# Ranking variants of an antibody against a bacterial DNA ligase

Our target is a DNA ligase sequence from Eubacteriales: MLKQPERESRNVNDFFYEMEGRQIQKMNKVLAGVELTKAEERTLMWLAGWEESTVDHLLSVIEKTARIRAEKKGGYAHK

Our starting binder is an antibody Fv: VH: QITLKESGPTLVKPTQTLTLTCTVSGFSLTHAEVHWIRQPPGKALEWLGVIHPSGLADYNAAFMSRLTITKDNSKNQVVLTMNNMDPVDTATYYCARVGGPEGAFDYWGQGTLVTVSS VL: DIQMTQSPSSLSASVGDRVTITCKASQDIEKYLAWYQQKPGKAPKLLIYDASTRFTGVPDRFSGSGYGTDFTFTISSLQPEDIATYFCQQQDSYPYTFGQGTKLEIK

Backbone model:
Amino acid sequence: MLKQPERESRNVNDFFYEMEGRQIQKMNKVLAGVELTKAEERTLMWLAGWEESTVDHLLSVIEKTARIRAEKKGGYAHK
Amino acid sequence: QITLKESGPTLVKPTQTLTLTCTVSGFSLTHAEVHWIRQPPGKALEWLGVIHPSGLADYNAAFMSRLTITKDNSKNQVVLTMNNMDPVDTATYYCARVGGPEGAFDYWGQGTLVTVSS
Amino acid sequence: DIQMTQSPSSLSASVGDRVTITCKASQDIEKYLAWYQQKPGKAPKLLIYDASTRFTGVPDRFSGSGYGTDFTFTISSLQPEDIATYFCQQQDSYPYTFGQGTKLEIK
């Protein structure tokens, strides 16, 4: 689970802090239950500073991949 | 062929506003951070702030009240504005890139010396 | 703010010598430390990041090690072109902070 650094521990623009918070929340929702390495966490935190549309599209790809894997595990395979 | 280059005035009077432009080439400002760092003569480097791929900025608290960093992705330009300049702000100003999550400055501009004096 | 204490402040060595420079962080920064080379009148060049990873094109004689608060930069066999100031930078958190530098000279 990704954690946003406390507002008080940083000197950041309020809009950036709020945007970063939204990015982290979206990532945590899509990645719920996934154990992340420290390197994976650092990379995701760095991506939280990217444009919201870029992160949205990346997370959409991840969700689609997870759905395909769940459908195959559920006993119905597609070619 | 990743390059960064600082441009702007080299002499500024006390109380005036400094504006520096970093022009980049060989990468997109939507895929990398650009940071501003300065080096006073004979002293350590000081981190000033960063503009993120999103176009939002973070600042060193020591400078936050008088510092603004913006960018124009289509012009490949990052702009530093620093108000109320003082002789202690005399330094070489660099822009530098962070292209990955590690937070290291992999490419730097050549720097521009800004002297603040009457 | 994380303070970076670098030593020695200056160093004189002969070609072929092993040179060691240290950097200490005021708090745990894990592996997130970079080393730079700066020649007079020039911008810094990245040599090492994440404590021990050489940046692209950096010769094998440059290496780094450490974790937590204590870090070491080594030039295994000093070359004439290595005359420069070397400094560390913590990559852990804003504001990024730098060591004061070590001036390296060939005697």
């Amino acid at each position: 689970m990704l954690k946003q650094p406390e507002r008080e521990s940083r000197n950041v623009n309020d809009f950036f802090y709020e945007m970063e918070g939204r990015q982290i929340q979206k990532m945590n929702k899509v990645l719920a239950g996934v154990e992340l390495t420290k390197a994976e966490e650092r990379t995701l935190m760095w991506l939280a500073g990217w444009e919201e549309s870029t992160v949205d599209h990346l997370l959409s790809v991840i969700e689609k991949t997870a759905r395909i894997r769940a459908e195959k595990k559920g006993g119905y395979a597609h070619k | 062929q990743i390059t960064l280059k600082e441009s702007g005035p080299t002499l500024v009077k006390p109380t005036q506003t400094l504006t520096l432009t970093c022009t980049v080439s060989g990468f997109s400002l939507t895929h990398a951070e650009v940071h501003w760092i300065r080096q006073p003569p004979g002293k350590a480097l000081e981190w000033l702030g960063v503009i993120h791929p999103s176009g939002l900025a973070d600042y060193n608290a020591a400078f936050m009240s008088r510092l603004t960093i913006t960018k124009d992705n289509s012009k490949n330009q990052v702009v530093l504005t620093m108000n109320n300049m003082d002789p202690v702000d005399t330094a070489t100003y660099y822009c530098a890139r962070v292209g990955g999550p590690e937070g290291a400055f992999d490419y730097w501009g050549q720097g521009t010396l800004v002297t603040v004096s009457s | 703010d994380i303070q970076m204490t670098q030593s020695p402040s200056s160093l004189s060595a002969s070609v072929g010598d092993r040179v060691t420079i240290t950097c200490k962080a005021s708090q745990d920064i894990e592996k997130y430390l970079a080393w730079y080379q700066q020649k007079p009148g020039k911008a810094p060049k990245l040599l090492i990041y994440d404590a021990s990873t050489r940046f692209t094109g950096v010769p094998d004689r440059f290496s780094g090690s450490g974790y937590g608060t204590d870090f070491t930069f080594t030039i295994s066999s000093l070359q004439p072109e290595d005359i420069a100031t070397y400094f560390c930078q913590q990559q852990d958190s804003y504001p990024y902070t730098f060591g004061q530098g070590t001036k390296l000279e060939i005697k």

Every structure and every effect on binding here is a computer prediction, and nothing has been measured.

## Trial 1: H:D58G/H:G99D/H:P101E

We number each chain sequentially, marking the binder's heavy and light chains H: and L: and leaving target residues bare. H:Asp58 forms a salt bridge with Arg10 and rests against Val12 and Phe16. H:Gly99 grazes Trp46, while H:Pro101 lies against Thr43 and Trp46 and hydrogen-bonds to Arg42 through its backbone.

The triple variant is predicted to be a far weaker binder than the running best, our starting design. It has no reliable pose, so we cannot read its contacts. Adding acidic side chains beside a tryptophan may be costly, but we cannot blame any one change.

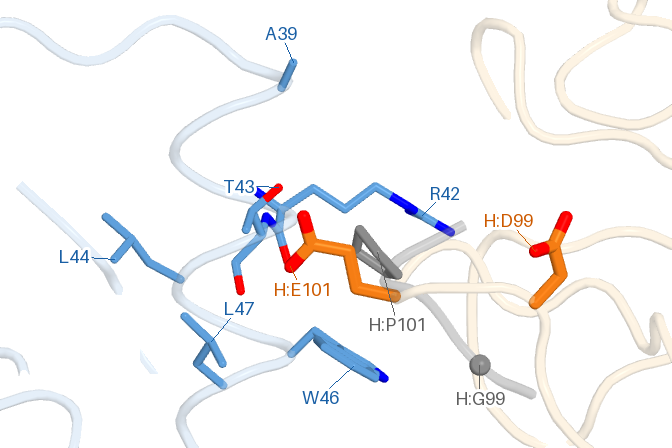
H:P101E and H:G99D laid onto the earlier pose near Arg42, Thr43 and Trp46, with old side chains gray, new ones orange and target residues blue. Only one of the repeated predictions is pictured each time, with dashes for its possible hydrogen bonds; the discussion ignores those that don't recur across predictions.

## Trial 2: H:S54A

H:Ser54, in CDR-H2, hydrogen-bonds to the backbone of Gly49 through both its hydroxyl and its own backbone. Modeling suggests that, upon H:S54A, the binder gains affinity for the target, so we carry this change forward.

Alanine keeps the backbone bond and settles against Met19, Trp50 and Glu51. The hydroxyl seems dispensable, perhaps because stripping water from it costs more than its bond repays.

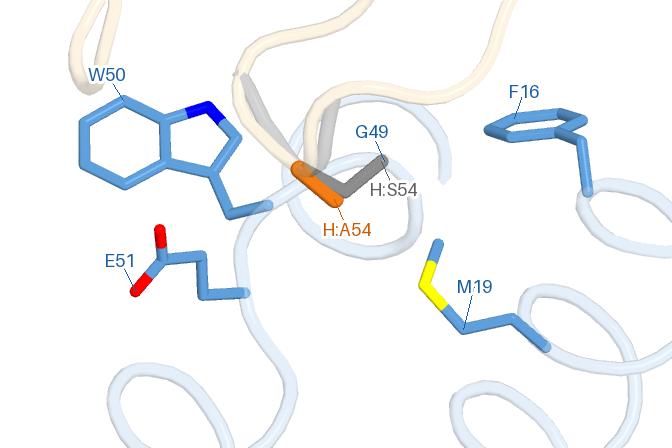
H:S54A beside Met19, Gly49, Trp50 and Glu51.

## Trial 3: H:H52N/H:A57Q/L:Q91A

H:His52 leans on Phe16, H:Ala57 just brushes Asn13 and Phe16, and the backbone of L:Gln91 bonds to Arg42. Of the two, the running best and this variant, the better predicted binder is the variant. We keep all three changes.

Notice that the pose shifts. H:Asn52 now meets Gly49, while H:Gln57 touches Val12, bonds to the backbone of Asn13 and uses its own backbone to bond to Arg7. L:Ala91 retains the bond to Arg42. Nearby, H:Pro53 reaches Gly49 and H:Leu56 reaches Arg7 and Tyr17, although H:Ala54 leaves Met19, Trp50 and Glu51. The gain may come from this reseating of CDR-H2, but no single change can take the credit.

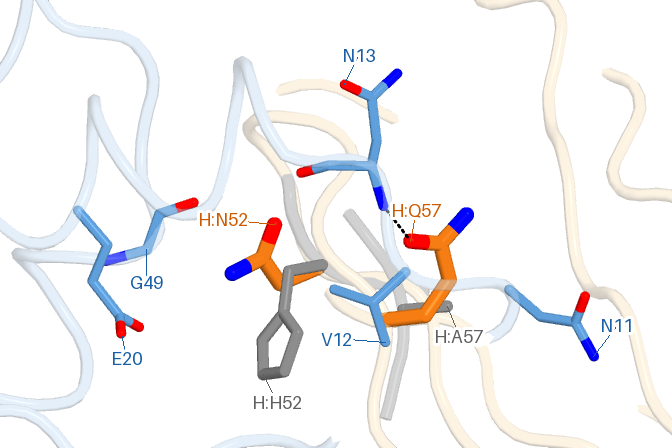
H:A57Q and H:H52N near Val12, Asn13 and Gly49, with the old binder laid onto the new pose.

## Trial 4: H:H31F

Over in CDR-H1, H:His31 sits against Trp50. For H:H31F, the computed verdict is essentially no change from the running best, and histidine stays.

Phenylalanine meets the same tryptophan, while H:Asp58 loses its packing against Arg7. A more hydrophobic ring apparently adds little to what histidine already does.

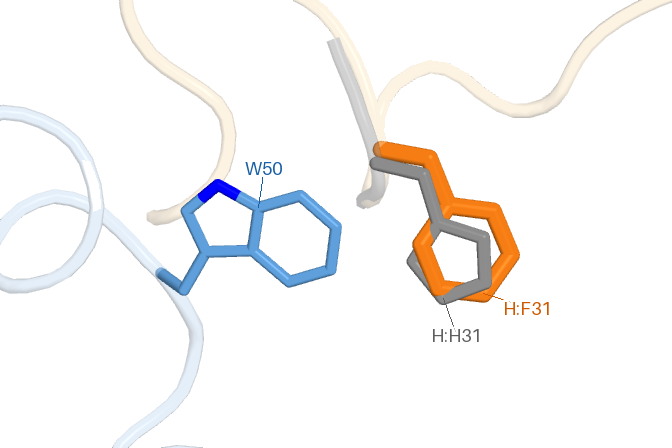
H:H31F next to Trp50.

## Trial 5: H:P53K/H:A54M/H:E102M

H:Pro53 rests on Gly49 and Trp50, H:Ala54 shares a backbone bond with Gly49, and H:Glu102 now only skims Arg42. This variant is predicted to bind about as well as the running best, so we do not adopt it.

H:Lys53 lies along Trp46, Gly49 and Trp50 and bonds to the Trp46 backbone. H:Met54 reaches Phe16, Met19, Glu20 and Gly49, while H:Met102 remains marginal. However, H:Asn52 leaves Gly49, and the salt bridge from L:Glu30 to Lys38 disappears. The gains and losses may simply cancel.

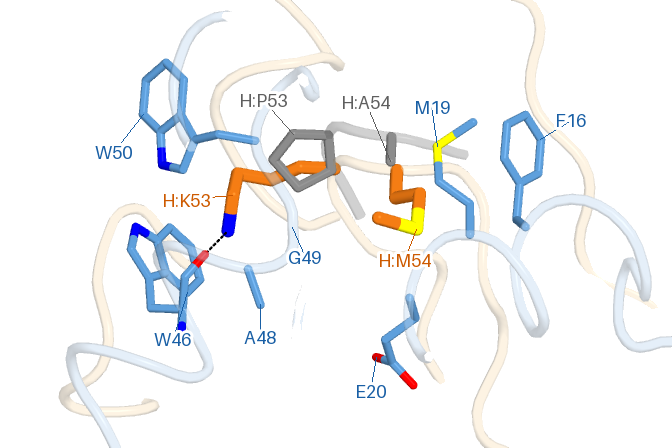
H:A54M and H:P53K among Phe16, Met19, Glu20, Trp46, Gly49 and Trp50.

## Trial 6: H:D58N

In the current pose, H:Asp58 lies against Arg7 and forms a salt bridge with it. Modeling suggests that, upon H:D58N, the binder loses affinity, and the running best stands.

Asparagine hardly reaches Arg7, and neighboring H:Gln57 loses its hold on Arg7 and Val12. The likely trouble is that the amide gives up the salt bridge while offering nothing in its place.

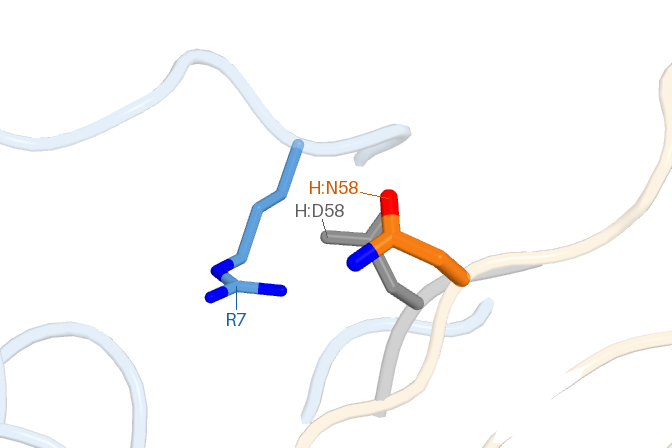
H:D58N next to Arg7.

## Trial 7: H:H31L

We return to H:His31 and its contact with Trp50, this time with an aliphatic side chain. Between the running best and the H:H31L variant, neither is predicted to be the clearly better binder, so we keep histidine.

Leucine also rests on Trp50. Since histidine, phenylalanine and leucine fare alike, this contact seems to tolerate quite different side chains of moderate to large size.

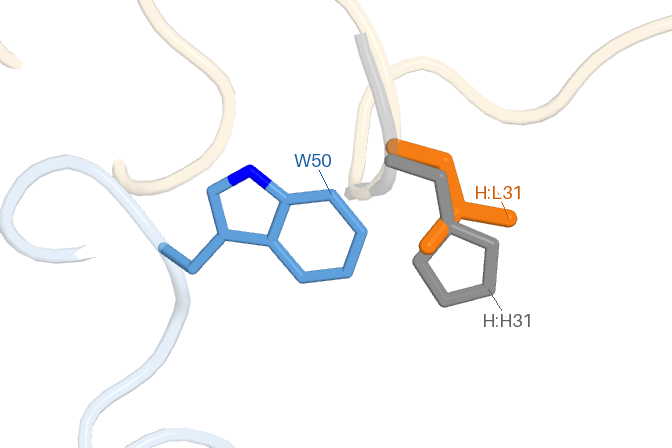
H:H31L next to Trp50.

## Trial 8: H:E33V/H:A54E/H:G100S

H:Glu33 lightly touches Trp46, while the backbones of H:Ala54 and H:Gly100 bond to Gly49 and Trp46, respectively. For this combination, the prediction is a large regression from the running best, and we set it aside.

No dependable pose emerges. Glutamate might put a charge too near Met19 and Trp50, or serine might disturb a loop shape that glycine allows. Both are guesses, and the valine could matter too.

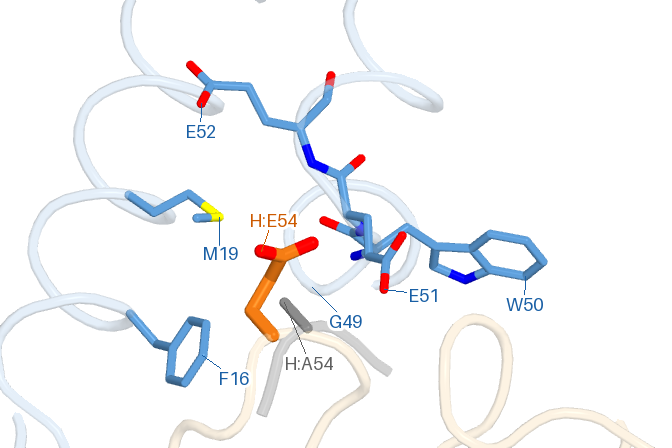
H:A54E laid onto the earlier pose near Met19, Gly49, Trp50 and Glu51.

## Trial 9: H:N52P/H:E102R/L:E30R

H:Asn52 contacts Gly49, H:Glu102 grazes Arg42, and L:Glu30 forms a salt bridge with Lys38. This variant is expected to be a far weaker binder than the running best, which stays in place.

Again, the binder cannot be placed with confidence. Swapping acids for arginines near Lys38 and Arg42 plausibly causes repulsion, and proline may distort CDR-H2, but this trial cannot separate those effects.

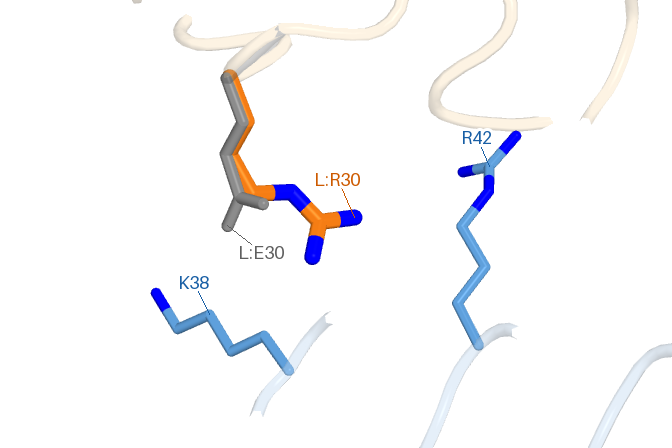
L:E30R laid onto the earlier pose near Lys38 and Arg42.

## Trial 10: H:P101W

H:Pro101, in CDR-H3, nestles against Arg42, Thr43 and Trp46 on a target helix, with a backbone bond to Arg42. Modeling suggests that, upon H:P101W, the binder loses a great deal of affinity. Proline stays.

Tryptophan keeps that bond and still meets Thr43 and Trp46, but it no longer packs against Arg42. More distant contacts at H:Pro53, H:Asp58 and H:Tyr59 also go. Proline's compact, rigid ring probably seats the loop in a way that a bulky indole cannot.

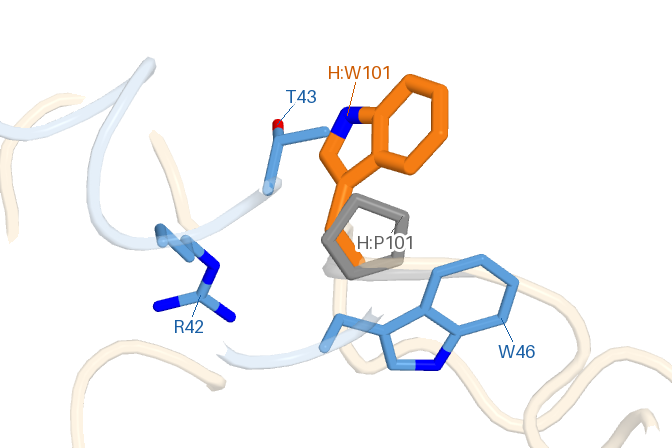
H:P101W beside Arg42, Thr43 and Trp46.

## Trial 11: H:L56S

H:Leu56 sits among Arg7, Phe16, Tyr17 and Glu20. Of the running best and the H:L56S variant, the better predicted binder is the running best, by a wide margin.

Serine retains only Phe16, and both H:Gln57 and H:Tyr59 come away from Val12. A small polar side chain presumably cannot cover this aromatic patch as leucine does.

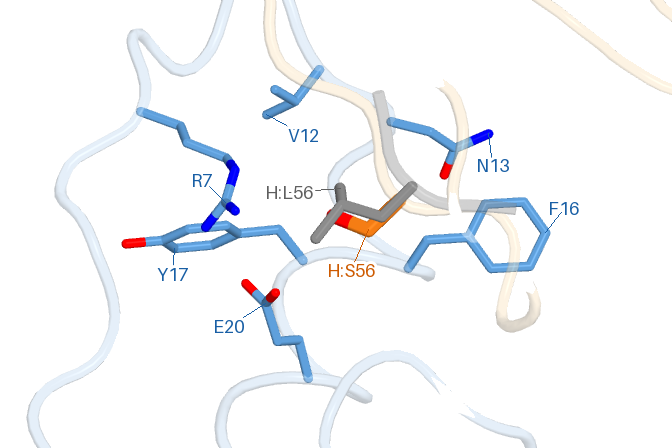
H:L56S among Arg7, Phe16, Tyr17 and Glu20.

## Trial 12: H:E33D

H:Glu33 makes only glancing contact with Trp46, and this change shortens it while keeping the charge. For H:E33D, the computed result is a regression from the running best, so glutamate remains.

Aspartate touches Trp46 just as lightly, so the local contact does not explain the result. Elsewhere, H:Gln57 loses hydrogen bonds to Arg7 and Asn13, and H:Tyr59 loses its bond to Asn11, hinting at an indirect effect on CDR-H2.

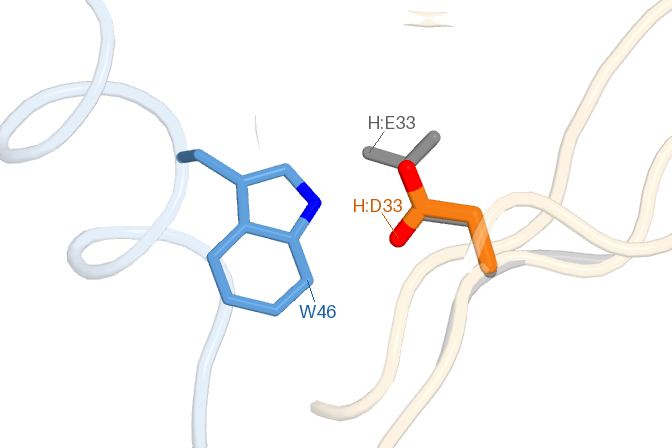
H:E33D next to Trp46.

## Trial 13: H:P53W

Now we change H:Pro53 on its own, where it rests on Gly49 and Trp50. The H:P53W variant is predicted to be a much weaker binder than the running best, and we leave it behind.

Tryptophan keeps those partners and adds Trp46. But look at the neighbors: H:Ala54 loses its backbone bond to Gly49, and H:Asn52 leaves that glycine too. Flexible lysine is tolerated here in trial 5, alongside other changes, so the likely problem is rigid bulk displacing the loop's backbone.

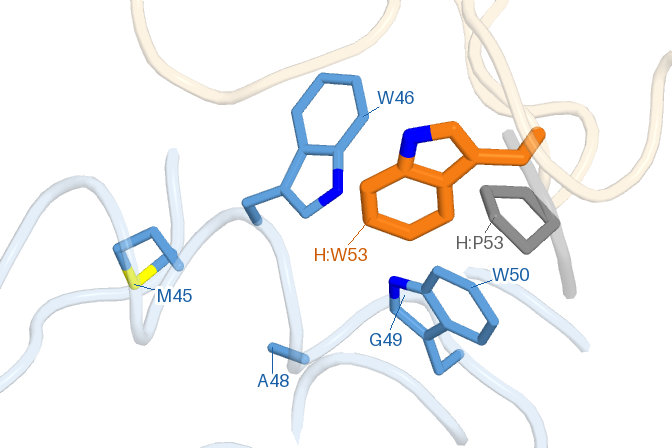
H:P53W beside Trp46, Gly49 and Trp50.

## Trial 14: H:L56I

Here we replace H:Leu56, still against Arg7, Phe16, Tyr17 and Glu20, with its isomer. Modeling suggests that, upon H:L56I, affinity falls sharply, so we keep leucine.

Like serine, isoleucine holds only Phe16, and H:Gln57 loses contacts with Arg7, Val12 and Asn13. Hydrophobicity alone therefore seems insufficient. Leucine branches farther from the backbone, which probably gives it the reach and shape for this surface.

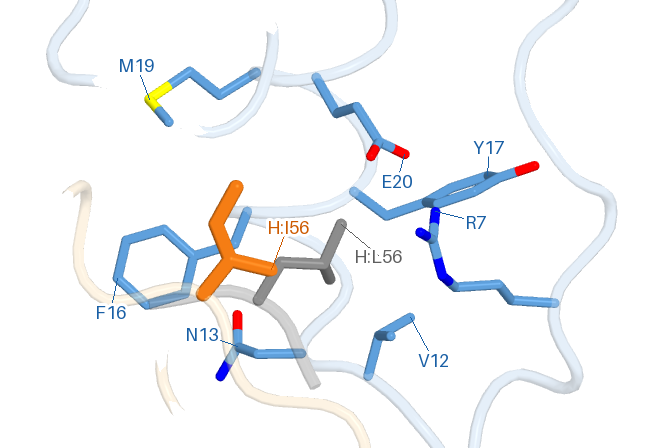
H:L56I among Arg7, Phe16, Tyr17 and Glu20.

## Trial 15: H:D58L

We come back to H:Asp58, packed against Arg7 and paired with its charge. Of the running best and the H:D58L variant, the better predicted binder is the variant, by far. It becomes the running best.

Leucine lies against Asn13, Phe16 and Tyr17. Around it, H:Asn52 gains Phe16, the backbone of H:Tyr59 bonds to Asn13, and H:Leu56 trades Arg7, Tyr17 and Glu20 for Met19. Compare this with asparagine: both changes remove the charge, but leucine supplies a nonpolar surface for the aromatic rings. That packing is probably worth more than the salt bridge.

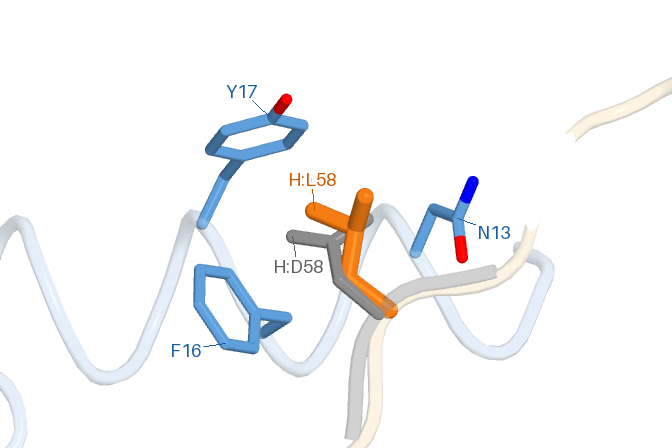
H:D58L near Asn13, Phe16 and Tyr17, with the old binder laid onto the new pose.

## Trial 16: H:A54G

H:Ala54 holds Gly49 through a bond between their backbones. For H:A54G, the prediction is no appreciable change from the running best, and alanine stays.

Glycine makes the same bond, which suggests that the backbone does the work in this pose and the methyl group adds little.

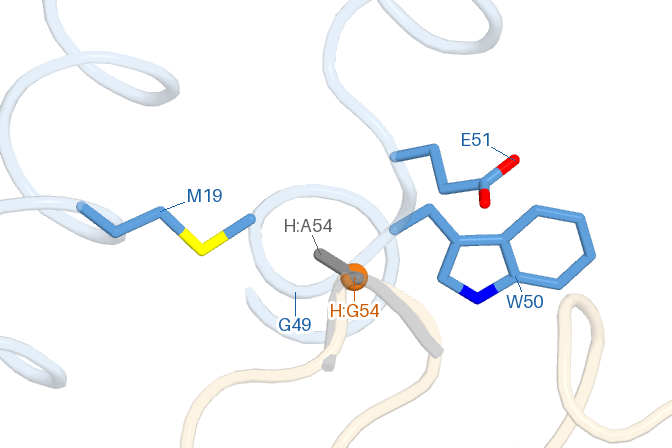
H:A54G beside Met19, Gly49, Trp50 and Glu51.

## What this target wants

Our best design overall comes from trial 15: VH: QITLKESGPTLVKPTQTLTLTCTVSGFSLTHAEVHWIRQPPGKALEWLGVINPAGLQLYNAAFMSRLTITKDNSKNQVVLTMNNMDPVDTATYYCARVGGPEGAFDYWGQGTLVTVSS VL: DIQMTQSPSSLSASVGDRVTITCKASQDIEKYLAWYQQKPGKAPKLLIYDASTRFTGVPDRFSGSGYGTDFTFTISSLQPEDIATYFCQQADSYPYTFGQGTKLEIK

It carries H:H52N/H:S54A/H:A57Q/H:D58L/L:Q91A. Its interface is modeled with confidence, and it is predicted to bind far better than the start.

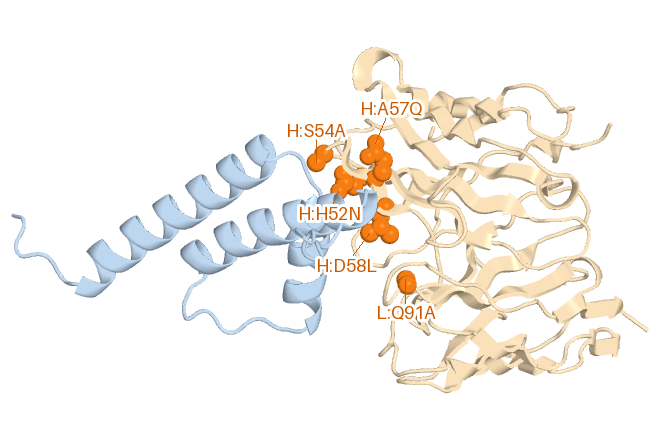
The whole final complex, with the target pale blue, the binder pale orange and side chains that differ from the start as orange spheres.

First, the predictions favor nonpolar cover for the target helix bearing Phe15, Phe16, Tyr17 and Met19. H:Leu56 and H:Leu58 provide it. Shape counts at H:56, where even isoleucine fares badly, while at H:58 leucine ranks above aspartate, and aspartate above asparagine.

Second, they favor a close backbone approach to Gly49 and Arg42. Alanine or glycine suits H:54, and compact prolines suit H:53 and H:101. Around Trp46 and Trp50, glutamate is preferred to aspartate at H:33, whereas H:31 accepts histidine, phenylalanine or leucine. The best design also pairs L:Glu30 with Lys38 and places L:Tyr32 against Arg42, although neither is tested alone. Likewise, H:Asn52, H:Gln57 and L:Ala91 are supported only as a group.

Finally, the predictions argue against tryptophan at H:53 or H:101. More tentatively, since the evidence comes from combined changes, they discourage new acids in CDR-H3 beside Trp46 and arginines facing Lys38 and Arg42. They favor side chains that fit the target's aromatic surface while leaving the backbone bonds to Gly49 and Arg42 in place.